# Residue swaps in a nanobody directed at a Chitinophaga response regulator

The target was a response regulator receiver domain-containing protein from Chitinophaga.

Target sequence: MTPSFLPGRFQNITRKKLLLIDADVCFGASLKEALAQVHYDVDWELDHKAALQRAQSTPYSLVLMDDHVHGTAVPELIREMQHPHKPQIIVYGTALIATEEEDCIAAGATGFLTKCTDDISSLVIKIIGLTARPNFPCDN

Starting nanobody, numbered sequentially: QVQLVESGGGLVQPGGRLRLSCAASGFTSPPPLMQWYRQSPGTERELVAAILILSGSTDYGDSVKGRFTISRDNAKTTVYLEMNSLKPEDTATYYCSAYDDGDFYWGRGTQVTVSS

Predicted starting complex, target first:
């Protein structure tokens, strides 16, 4: 048996817990539902203070936040969310300001996605692609 | 044990077409997302097409939009990639992937070569 034929898969122990931070009630509800269909266990908070409290008590694998959660402090929120559980953090937004994306990445975000309001399915597919880039078969 | 088996690859002339199939087995229930990726030598693996199994919603890489179509069978255990108007730059190993519960599962790949 060669290493190239060993199953290279992650353990499917539990559903991944996701914290969604989005104050847009309609978009947030639609995104939560779409993420649930790909088997995330989604906790949704409209408020960053409540979100921080949850992130400190629950080891989320992914934090997904809108880039206008506070209007001014998304990179700072990213830094605070790193502890204690160090979840992956993805920011999504409608802003086309390159410095905002750079600041989020520098603060520790896994990625920044442009929000396409006409296709939540495409956003979900891109989120999954950023969070789950495991080894390809020929790397095992 | 989860298994993804691709078929349908081969050698084709530019402008031609191929249909790839990916049969999924070993899942307790249909995985919620299935995808096609491709990789040419010296490049990063890129997303070609994706389908959310329950809703049937699809997405495509920019380079294949309008030429490639992903679909699924009624049992939601096989996905297809219909490739039309093939170009030499479509030459790559094509991999089927399934996402389930935070993990990606991969097939061994099938070679597509568009000769010119």
């Amino acid at each position: 048996m060669t290493p190239s034929f060993l199953p290279g898969r992650f353990q499917n122990i539990t559903r991944k817990k996701l914290l969604l931070i989005d104050a847009d009630v309609c978009f947030g509800a639609s995104l939560k539902e779409a993420l649930a269909q790909v088997h995330y266990d989604v906790d949704w908070e409209l408020d960053h203070k409540a979100a921080l409290q949850r992130a400190q008590s629950t080891p989320y694998s992914l934090v997904l936040m809108d880039d206008h959660v506070h209007g001014t402090a998304v990179p700072e929120l990213i830094r605070e969310m790193q502890h204690p559980h160090k979840p992956q953090i993805i920011v999504y937004g409608t802003a086309l300001i390159a410095t905002e994306e750079e600041d989020c990445i520098a603060a520790g975000a896994t990625g920044f996605l442009t929000k396409c309001t006409d296709d939540i399915s495409s956003l979900v597919i891109k989120i999954i692609g950023l969070t789950a880039r495991p080894n390809f078969p020929c790397d095992n | 044990q989860v298994q993804l088996v691709e078929s349908g690859g081969g050698l084709v002339q530019p402008g031609g077409r191929l249909r790839l199939s990916c049969a999924a087995s070993g899942f307790t229930s249909p995985p919620p997302l299935m995808q096609w990726y491709r990789q040419s030598p010296g490049t990063e693996r890129e997303l070609v097409a994706a389908i959310l199994i329950l809703s049937g919603s699809t997405d495509y890489g920019d380079s294949v939009k309008g030429r490639f179509t992903i679909s699924r069978d009624n049992a939601k255990t096989t996905v297809y990639l219909e490739m039309n108007s093939l170009k030499p730059e479509d030459t790559a190993t094509y991999y089927c992937s399934a996402y389930d519960d935070g993990d990606f599962y991969w097939g061994r790949g099938t070679q597509v070569t568009v000769s010119s």

All structures and effects described here were computed rather than measured, with each outcome resting on a score for the predicted interface.

## Round 1: proline 32 to glutamine, phenylalanine 104 to histidine

Predicted affinity increased with these swaps in CDR1 and CDR3, and the variant became the template for further changes. Gln32 kept proline's contacts with target Val38 and His39 and added a hydrogen bond to His39. His104 stayed against target Ile128 and Ala132, left Pro134 and hydrogen-bonded to Thr131. Adding polar bonds while retaining packing probably helped, though neither swap was tested alone.

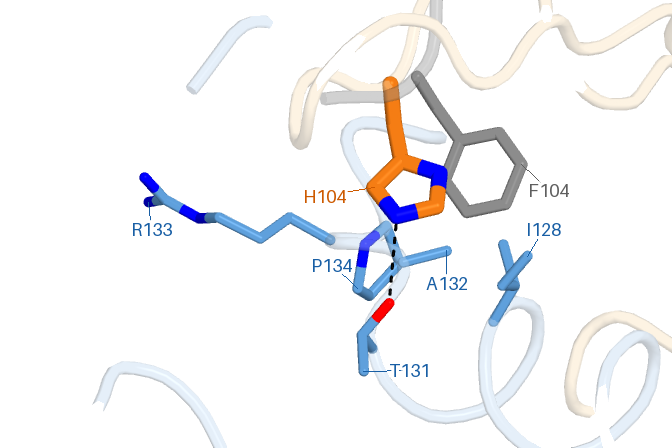
Phenylalanine 104 (gray) to histidine (orange), with target residues including Ile128, Thr131 and Ala132 in blue. Throughout, dashed lines are the polar contacts of just the one model drawn; the description keeps to bonds found in a majority of the models.

## Round 2: threonine 58 to serine, tyrosine 99 to leucine

This pair was far inferior by the score and was dropped. In CDR3, Tyr99 had bonded to the backbone of target Val38 and rested on Tyr40 and Ile128. Leu99 met Ile128 and Ala132 in a shifted pose, and binder Gln32 lost its contacts. Position 58 only grazed the target either way, making the lost aromatic side chain the likelier cause.

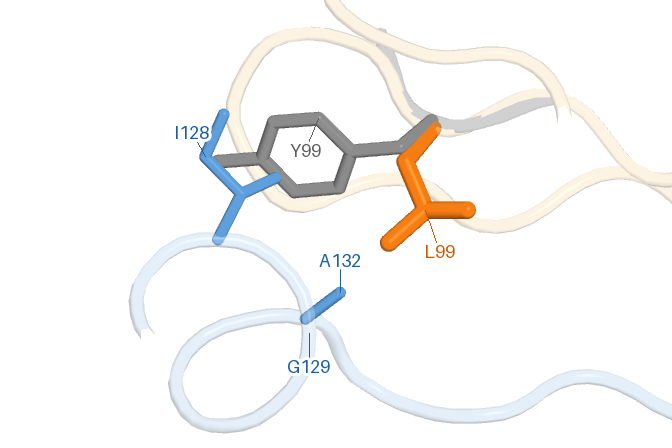
Tyrosine 99 to leucine near target Ile128 and Ala132, with the old binder overlaid on the new pose.

## Round 3: alanine 50 to isoleucine

The swap underperformed heavily in silico, and the template stood. Ala50 in CDR2 had sat against Ile125 on a target helix, whereas the variant could not be placed reliably. A bulky, branched side chain probably did not fit there.

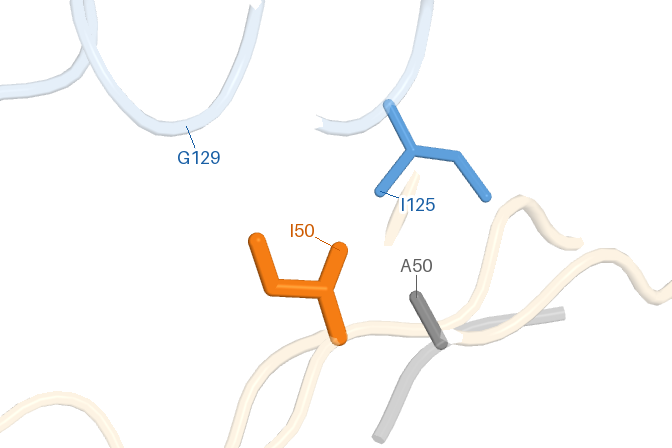
Alanine 50 to isoleucine, with target Ile125 and Gly129.

## Round 4: aspartate 59 to glycine

Predicted affinity decreased sharply, so aspartate stayed. This CDR2 residue had hydrogen-bonded to target Ser122, touched Ile125 and formed a salt bridge with Lys126. Glycine merely brushed Ile125, suggesting that the carboxylate was an important anchor on the helix.

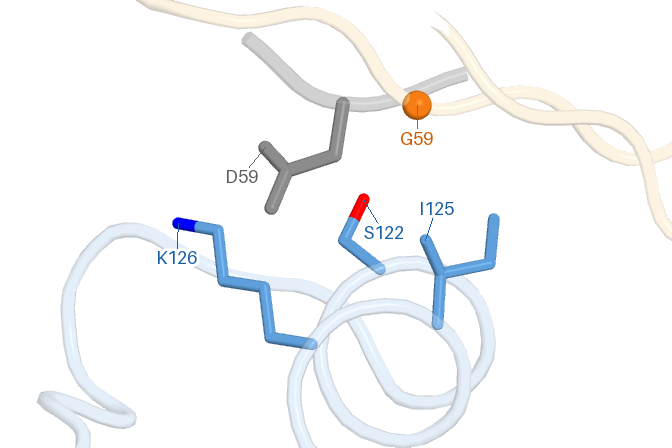
Aspartate 59 to glycine, with target Ser122, Ile125 and Lys126.

## Round 5: alanine 50 to serine, tyrosine 99 to lysine

The variant was inferior by the score and was set aside. It adopted a different pose, with Ser50 still against target Ile125. Lys99 lay on target Gly129 and Ala132, abandoning tyrosine's partners Val38, Tyr40 and Ile128. A flexible, charged chain may have suited that largely hydrophobic patch poorly.

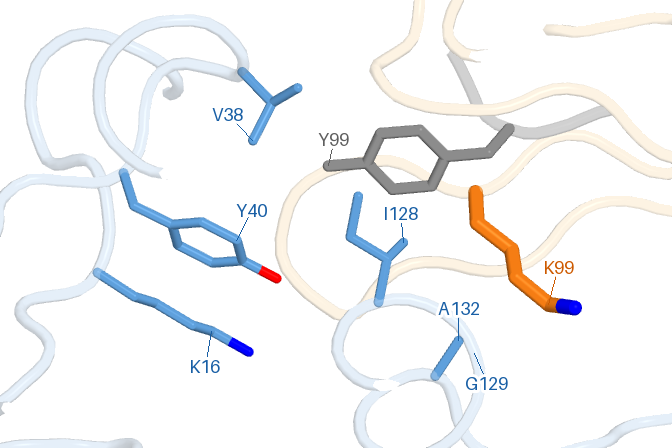
Tyrosine 99 to lysine, with target Val38, Tyr40, Ile128, Gly129 and Ala132.

## Round 6: alanine 50 to aspartate, aspartate 101 to serine

Together these swaps greatly underperformed the template in silico and were discarded. No dependable pose emerged. Placing a charge beside target Ile125 could have been costly, as could disturbing the bond from binder Asp101 to target His39.

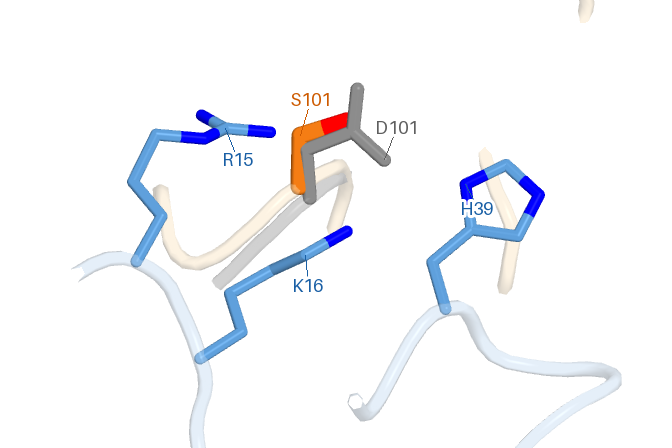
Aspartate 101 to serine near target Lys16 and His39, with the variant overlaid on the earlier pose.

## Round 7: leucine 33 to glutamine, aspartate 101 to asparagine

This variant outperformed the template in silico and replaced it. Gln33 in CDR1 preserved leucine's packing against target Ile125 and Ile128 while bonding to the Ile125 backbone. Asn101 in CDR3 kept the bond to target His39 and also touched Ile13.

Elsewhere, binder Tyr37 gained a bond to the backbone of target Gly129, and binder Ala50 lost contact with Ile125. The new backbone bonds plausibly contributed, but the credit could not be divided between the swaps.

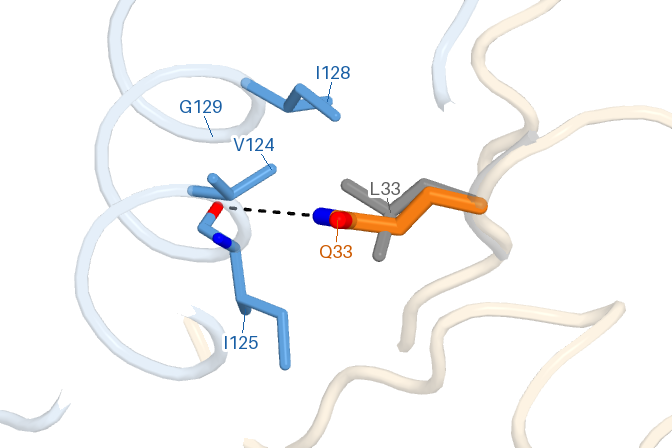
Leucine 33 to glutamine near target Ile125, Ile128 and Gly129, with the old binder overlaid on the new pose.

## Round 8: threonine 58 to alanine

Predicted affinity was essentially unchanged, and the template kept threonine. Both side chains only skimmed target Ile125, consistent with a minor role for this CDR2 position.

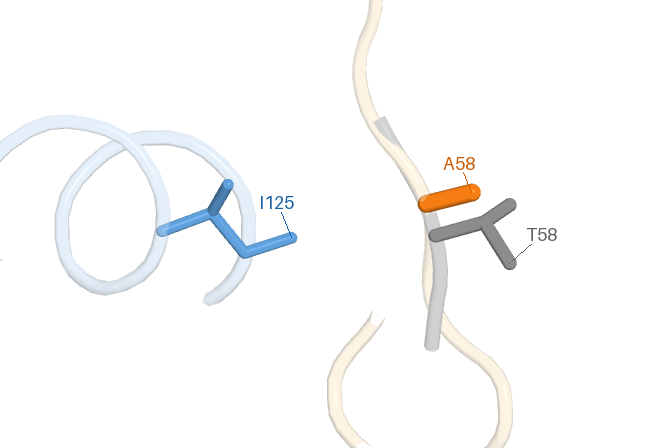
Threonine 58 to alanine, with target Ile125.

## Round 9: leucine 52 to aspartate

By the score, this swap was far inferior, and it was rejected. Leu52 in CDR2 had covered target Ile125, while the variant had no trustworthy placement. Burying a carboxylate against a hydrocarbon side chain probably cost hydration without supplying a partner.

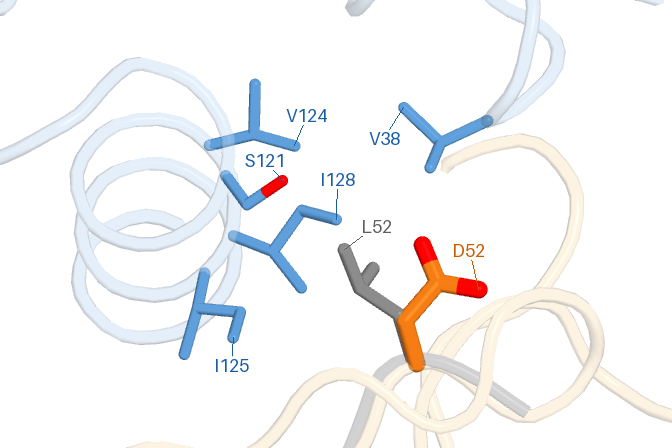
Leucine 52 to aspartate near target Ser121, Val124 and Ile125, with the variant overlaid on the earlier pose.

## Round 10: glycine 102 to tryptophan

A large decrease in predicted affinity followed, so glycine remained. Gly102 in CDR3 had scarcely reached target Lys16, whereas tryptophan lay against Lys16 and Ser61. The pose shifted, and binder Tyr99 lost target Val38 and Tyr40, although binder Gln32 gained a bond to the Val38 backbone. The added bulk seemingly displaced more useful contacts than it made.

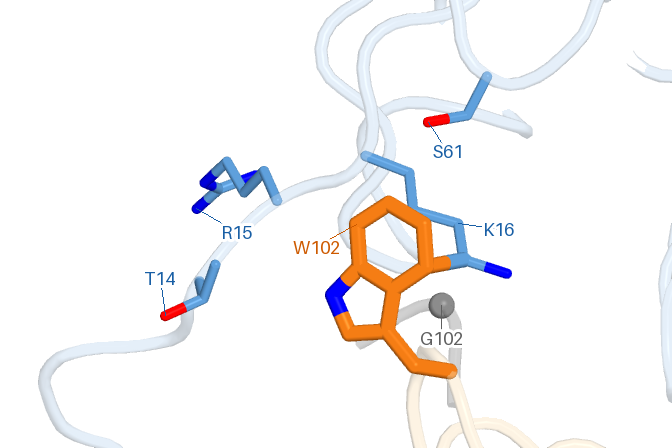
Glycine 102 to tryptophan, with target Lys16 and Ser61.

## Round 11: phenylalanine 27 to arginine, serine 57 to aspartate

The pair underperformed severely in silico and was not kept. Its binding mode was uncertain. Phe27 in CDR1 had made no consistent target contact, and Ser57 in CDR2 had only grazed target Ser121 and Ile125, so the contacts did not explain the loss.

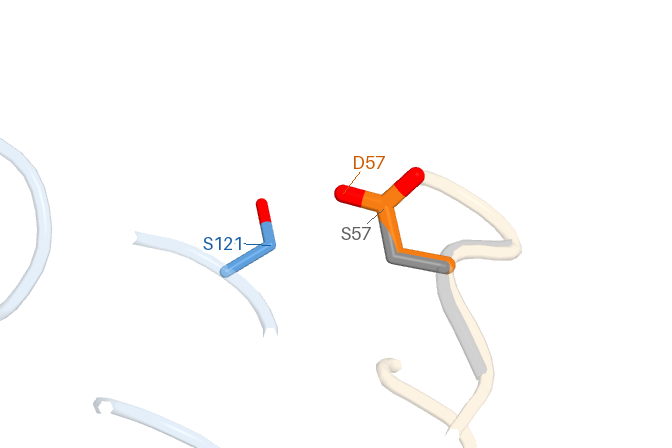
Serine 57 to aspartate near target Ser121, with the variant overlaid on the earlier pose.

## Round 12: serine 29 to valine, glycine 102 to glutamate

Predicted affinity decreased steeply, leaving the template in place. Val29 reached target Ile13 where serine had lacked a steady partner, while Glu102 lost glycine's faint contact with target Lys16. The pose moved and binder Gln32 came away from target Val38 and His39, which may account for the decline.

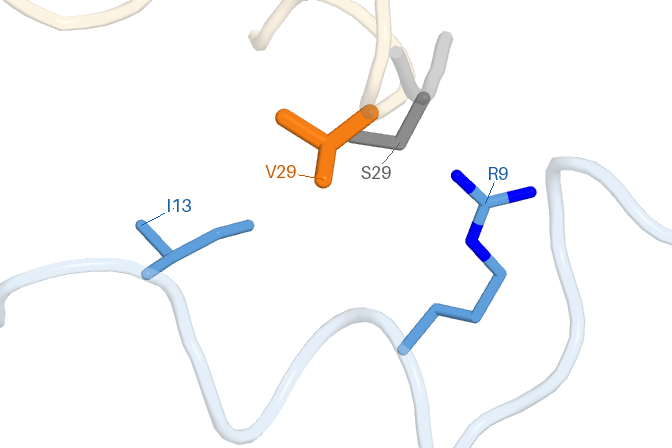
Serine 29 to valine near target Arg9 and Ile13, with the old binder overlaid on the new pose.

## Round 13: phenylalanine 27 to threonine, asparagine 101 to glycine

These swaps proved inferior by the score and were dropped. Position 27 still had no steady target contact. Binder positions 101 and 32 both lost their hydrogen bonds to target His39, and a new bond from the binder's Gly102 backbone to target Lys16 apparently did not compensate.

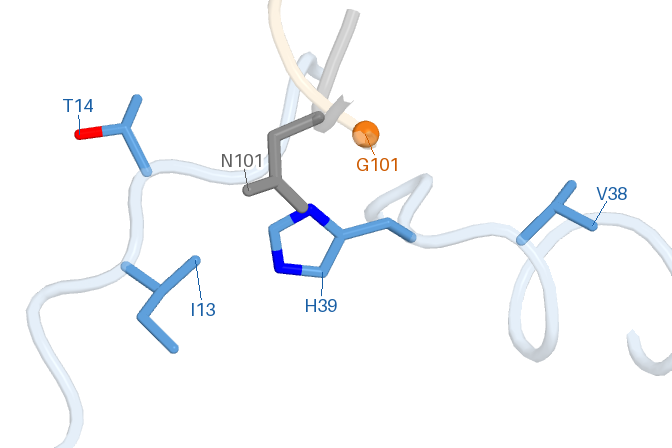
Asparagine 101 to glycine, with target Ile13, Thr14, Val38 and His39.

## Round 14: tyrosine 99 to phenylalanine

Phenylalanine was superior by the score and entered the template. Its ring remained against target Tyr40 and Ile128 but gave up Val38, including the backbone hydrogen bond. Binder Tyr37 gained contact with target Phe136. The ring thus appeared to be the useful part of tyrosine, and the hydroxyl's bond may not have repaid the cost of burying it.

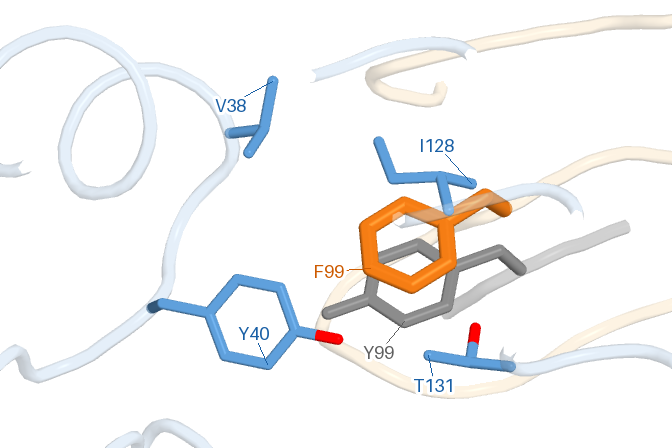
Tyrosine 99 to phenylalanine, with target Val38, Tyr40 and Ile128.

## Round 15: threonine 28 to asparagine, leucine 52 to valine

In silico, the variant underperformed by a wide margin and was discarded. Neither residue at position 28 engaged the target steadily. Leu52 had spanned target Ser121 and Ile125, but valine reached only Ile125, and binder Arg45 lost target Pro137. Valine may have been too short, though its effect was not isolated.

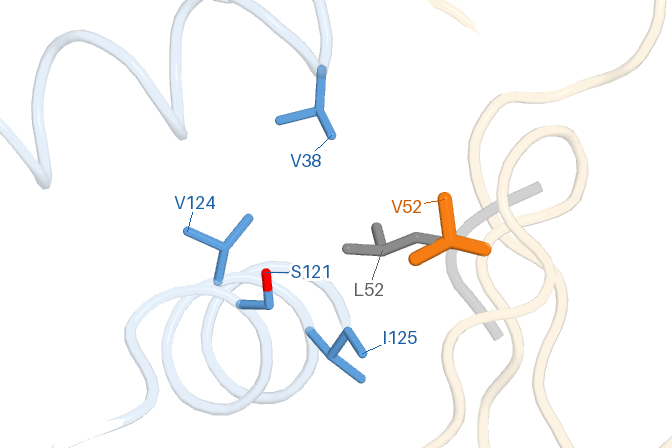
Leucine 52 to valine, with target Ser121, Val124 and Ile125.

## Round 16: threonine 28 to proline

The swap was comparable to the template by the score and was not adopted. Pro28 gave this CDR1 position a contact with target Phe10. Framework residues gained contacts with target Ala132 and Pro134, but binder Tyr37 and Trp106 left target Phe136, so the changes may have cancelled.

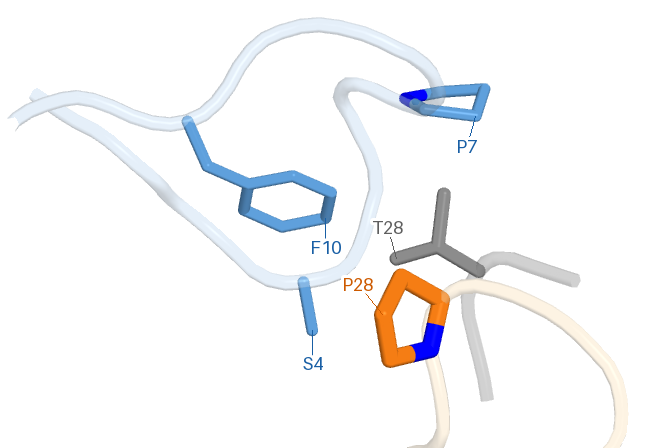
Threonine 28 to proline, with target Ser4, Pro7 and Phe10.

## Round 17: aspartate 59 to valine, glycine 102 to aspartate

Predicted affinity decreased greatly, and neither swap was retained. The complex could not be modelled with confidence. Valine could not have reproduced the bonds from binder Asp59 to target Ser122 and Lys126, and replacing Gly102, near target Lys16, may have added to the loss.

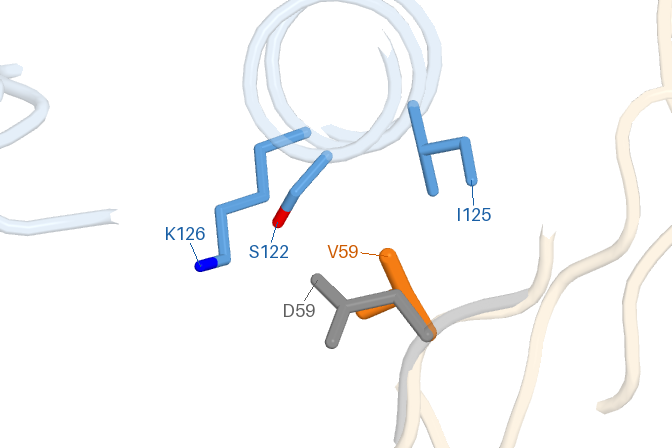
Aspartate 59 to valine near target Ser122, Ile125 and Lys126, with the variant overlaid on the earlier pose.

## Round 18: aspartate 59 to glutamate, phenylalanine 99 to leucine

This combination was far inferior by the score, and the template held. Glu59 still bonded to target Ser122 but lost the Lys126 salt bridge and approached the like-charged Asp119. Leu99 traded target Tyr40 for Ala132. As in round 2, the pose shifted and binder Gln32 lost target His39. Either swap could have been responsible.

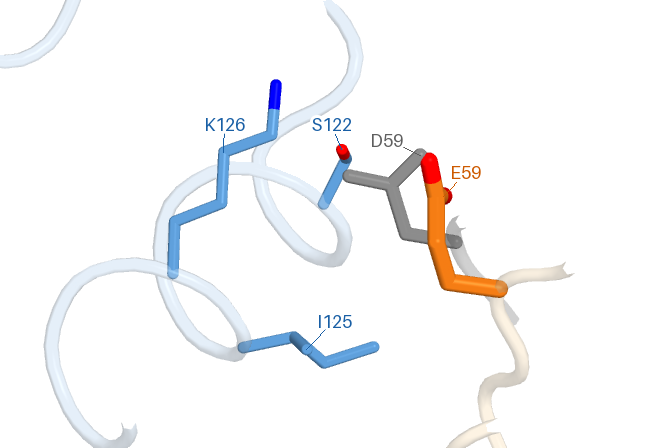
Aspartate 59 to glutamate, with target Ser122, Ile125 and Lys126.

## Final design

The best design was the template from round 14, far superior to the starting nanobody by the score and with a confidently predicted interface. It carried proline 32 to glutamine, leucine 33 to glutamine, tyrosine 99 to phenylalanine, aspartate 101 to asparagine and phenylalanine 104 to histidine.

Final sequence: QVQLVESGGGLVQPGGRLRLSCAASGFTSPPQQMQWYRQSPGTERELVAAILILSGSTDYGDSVKGRFTISRDNAKTTVYLEMNSLKPEDTATYYCSAFDNGDHYWGRGTQVTVSS

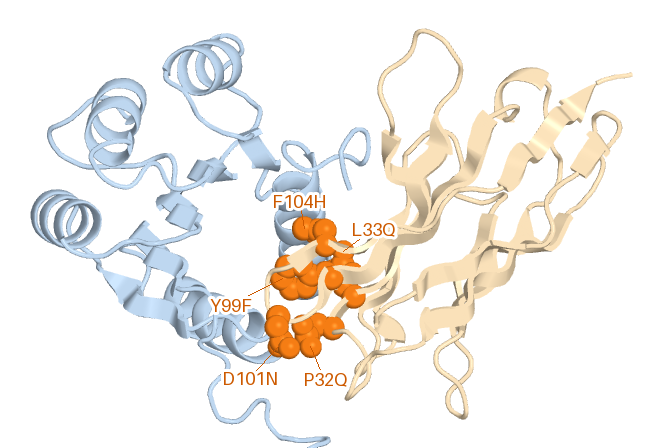
The final complex, with the target in pale blue, the binder in pale orange and the swapped side chains as orange spheres.

## What the predictions favored

Along the target helix from Ser121 to Ala132, the predictions favored packing combined with polar anchors. These came from leucine at binder position 52 against target Ile125, aspartate at 59 for target Ser122 and Lys126, glutamine at 33 for the helix backbone, and histidine at 104 for target Thr131 and Ala132.

An aromatic ring at binder position 99, preferably phenylalanine, bridged target Ile128 and Tyr40, while amides at 32 and 101 bonded to target His39. The gains at 32, 33, 101 and 104 were seen only in paired swaps. Framework Tyr37, Arg45 and Trp106 met the target loop around Phe136, and binder Asp103 paired with target Lys16, although none of these was varied.

The predictions disfavored bulk at binder position 50, a charged or shorter side chain at 52, nonaromatic residues at 99, and each tested replacement of Asp59 or Gly102. New peripheral contacts brought no predicted benefit when they came at the expense of the hold on target Val38, His39 or Tyr40.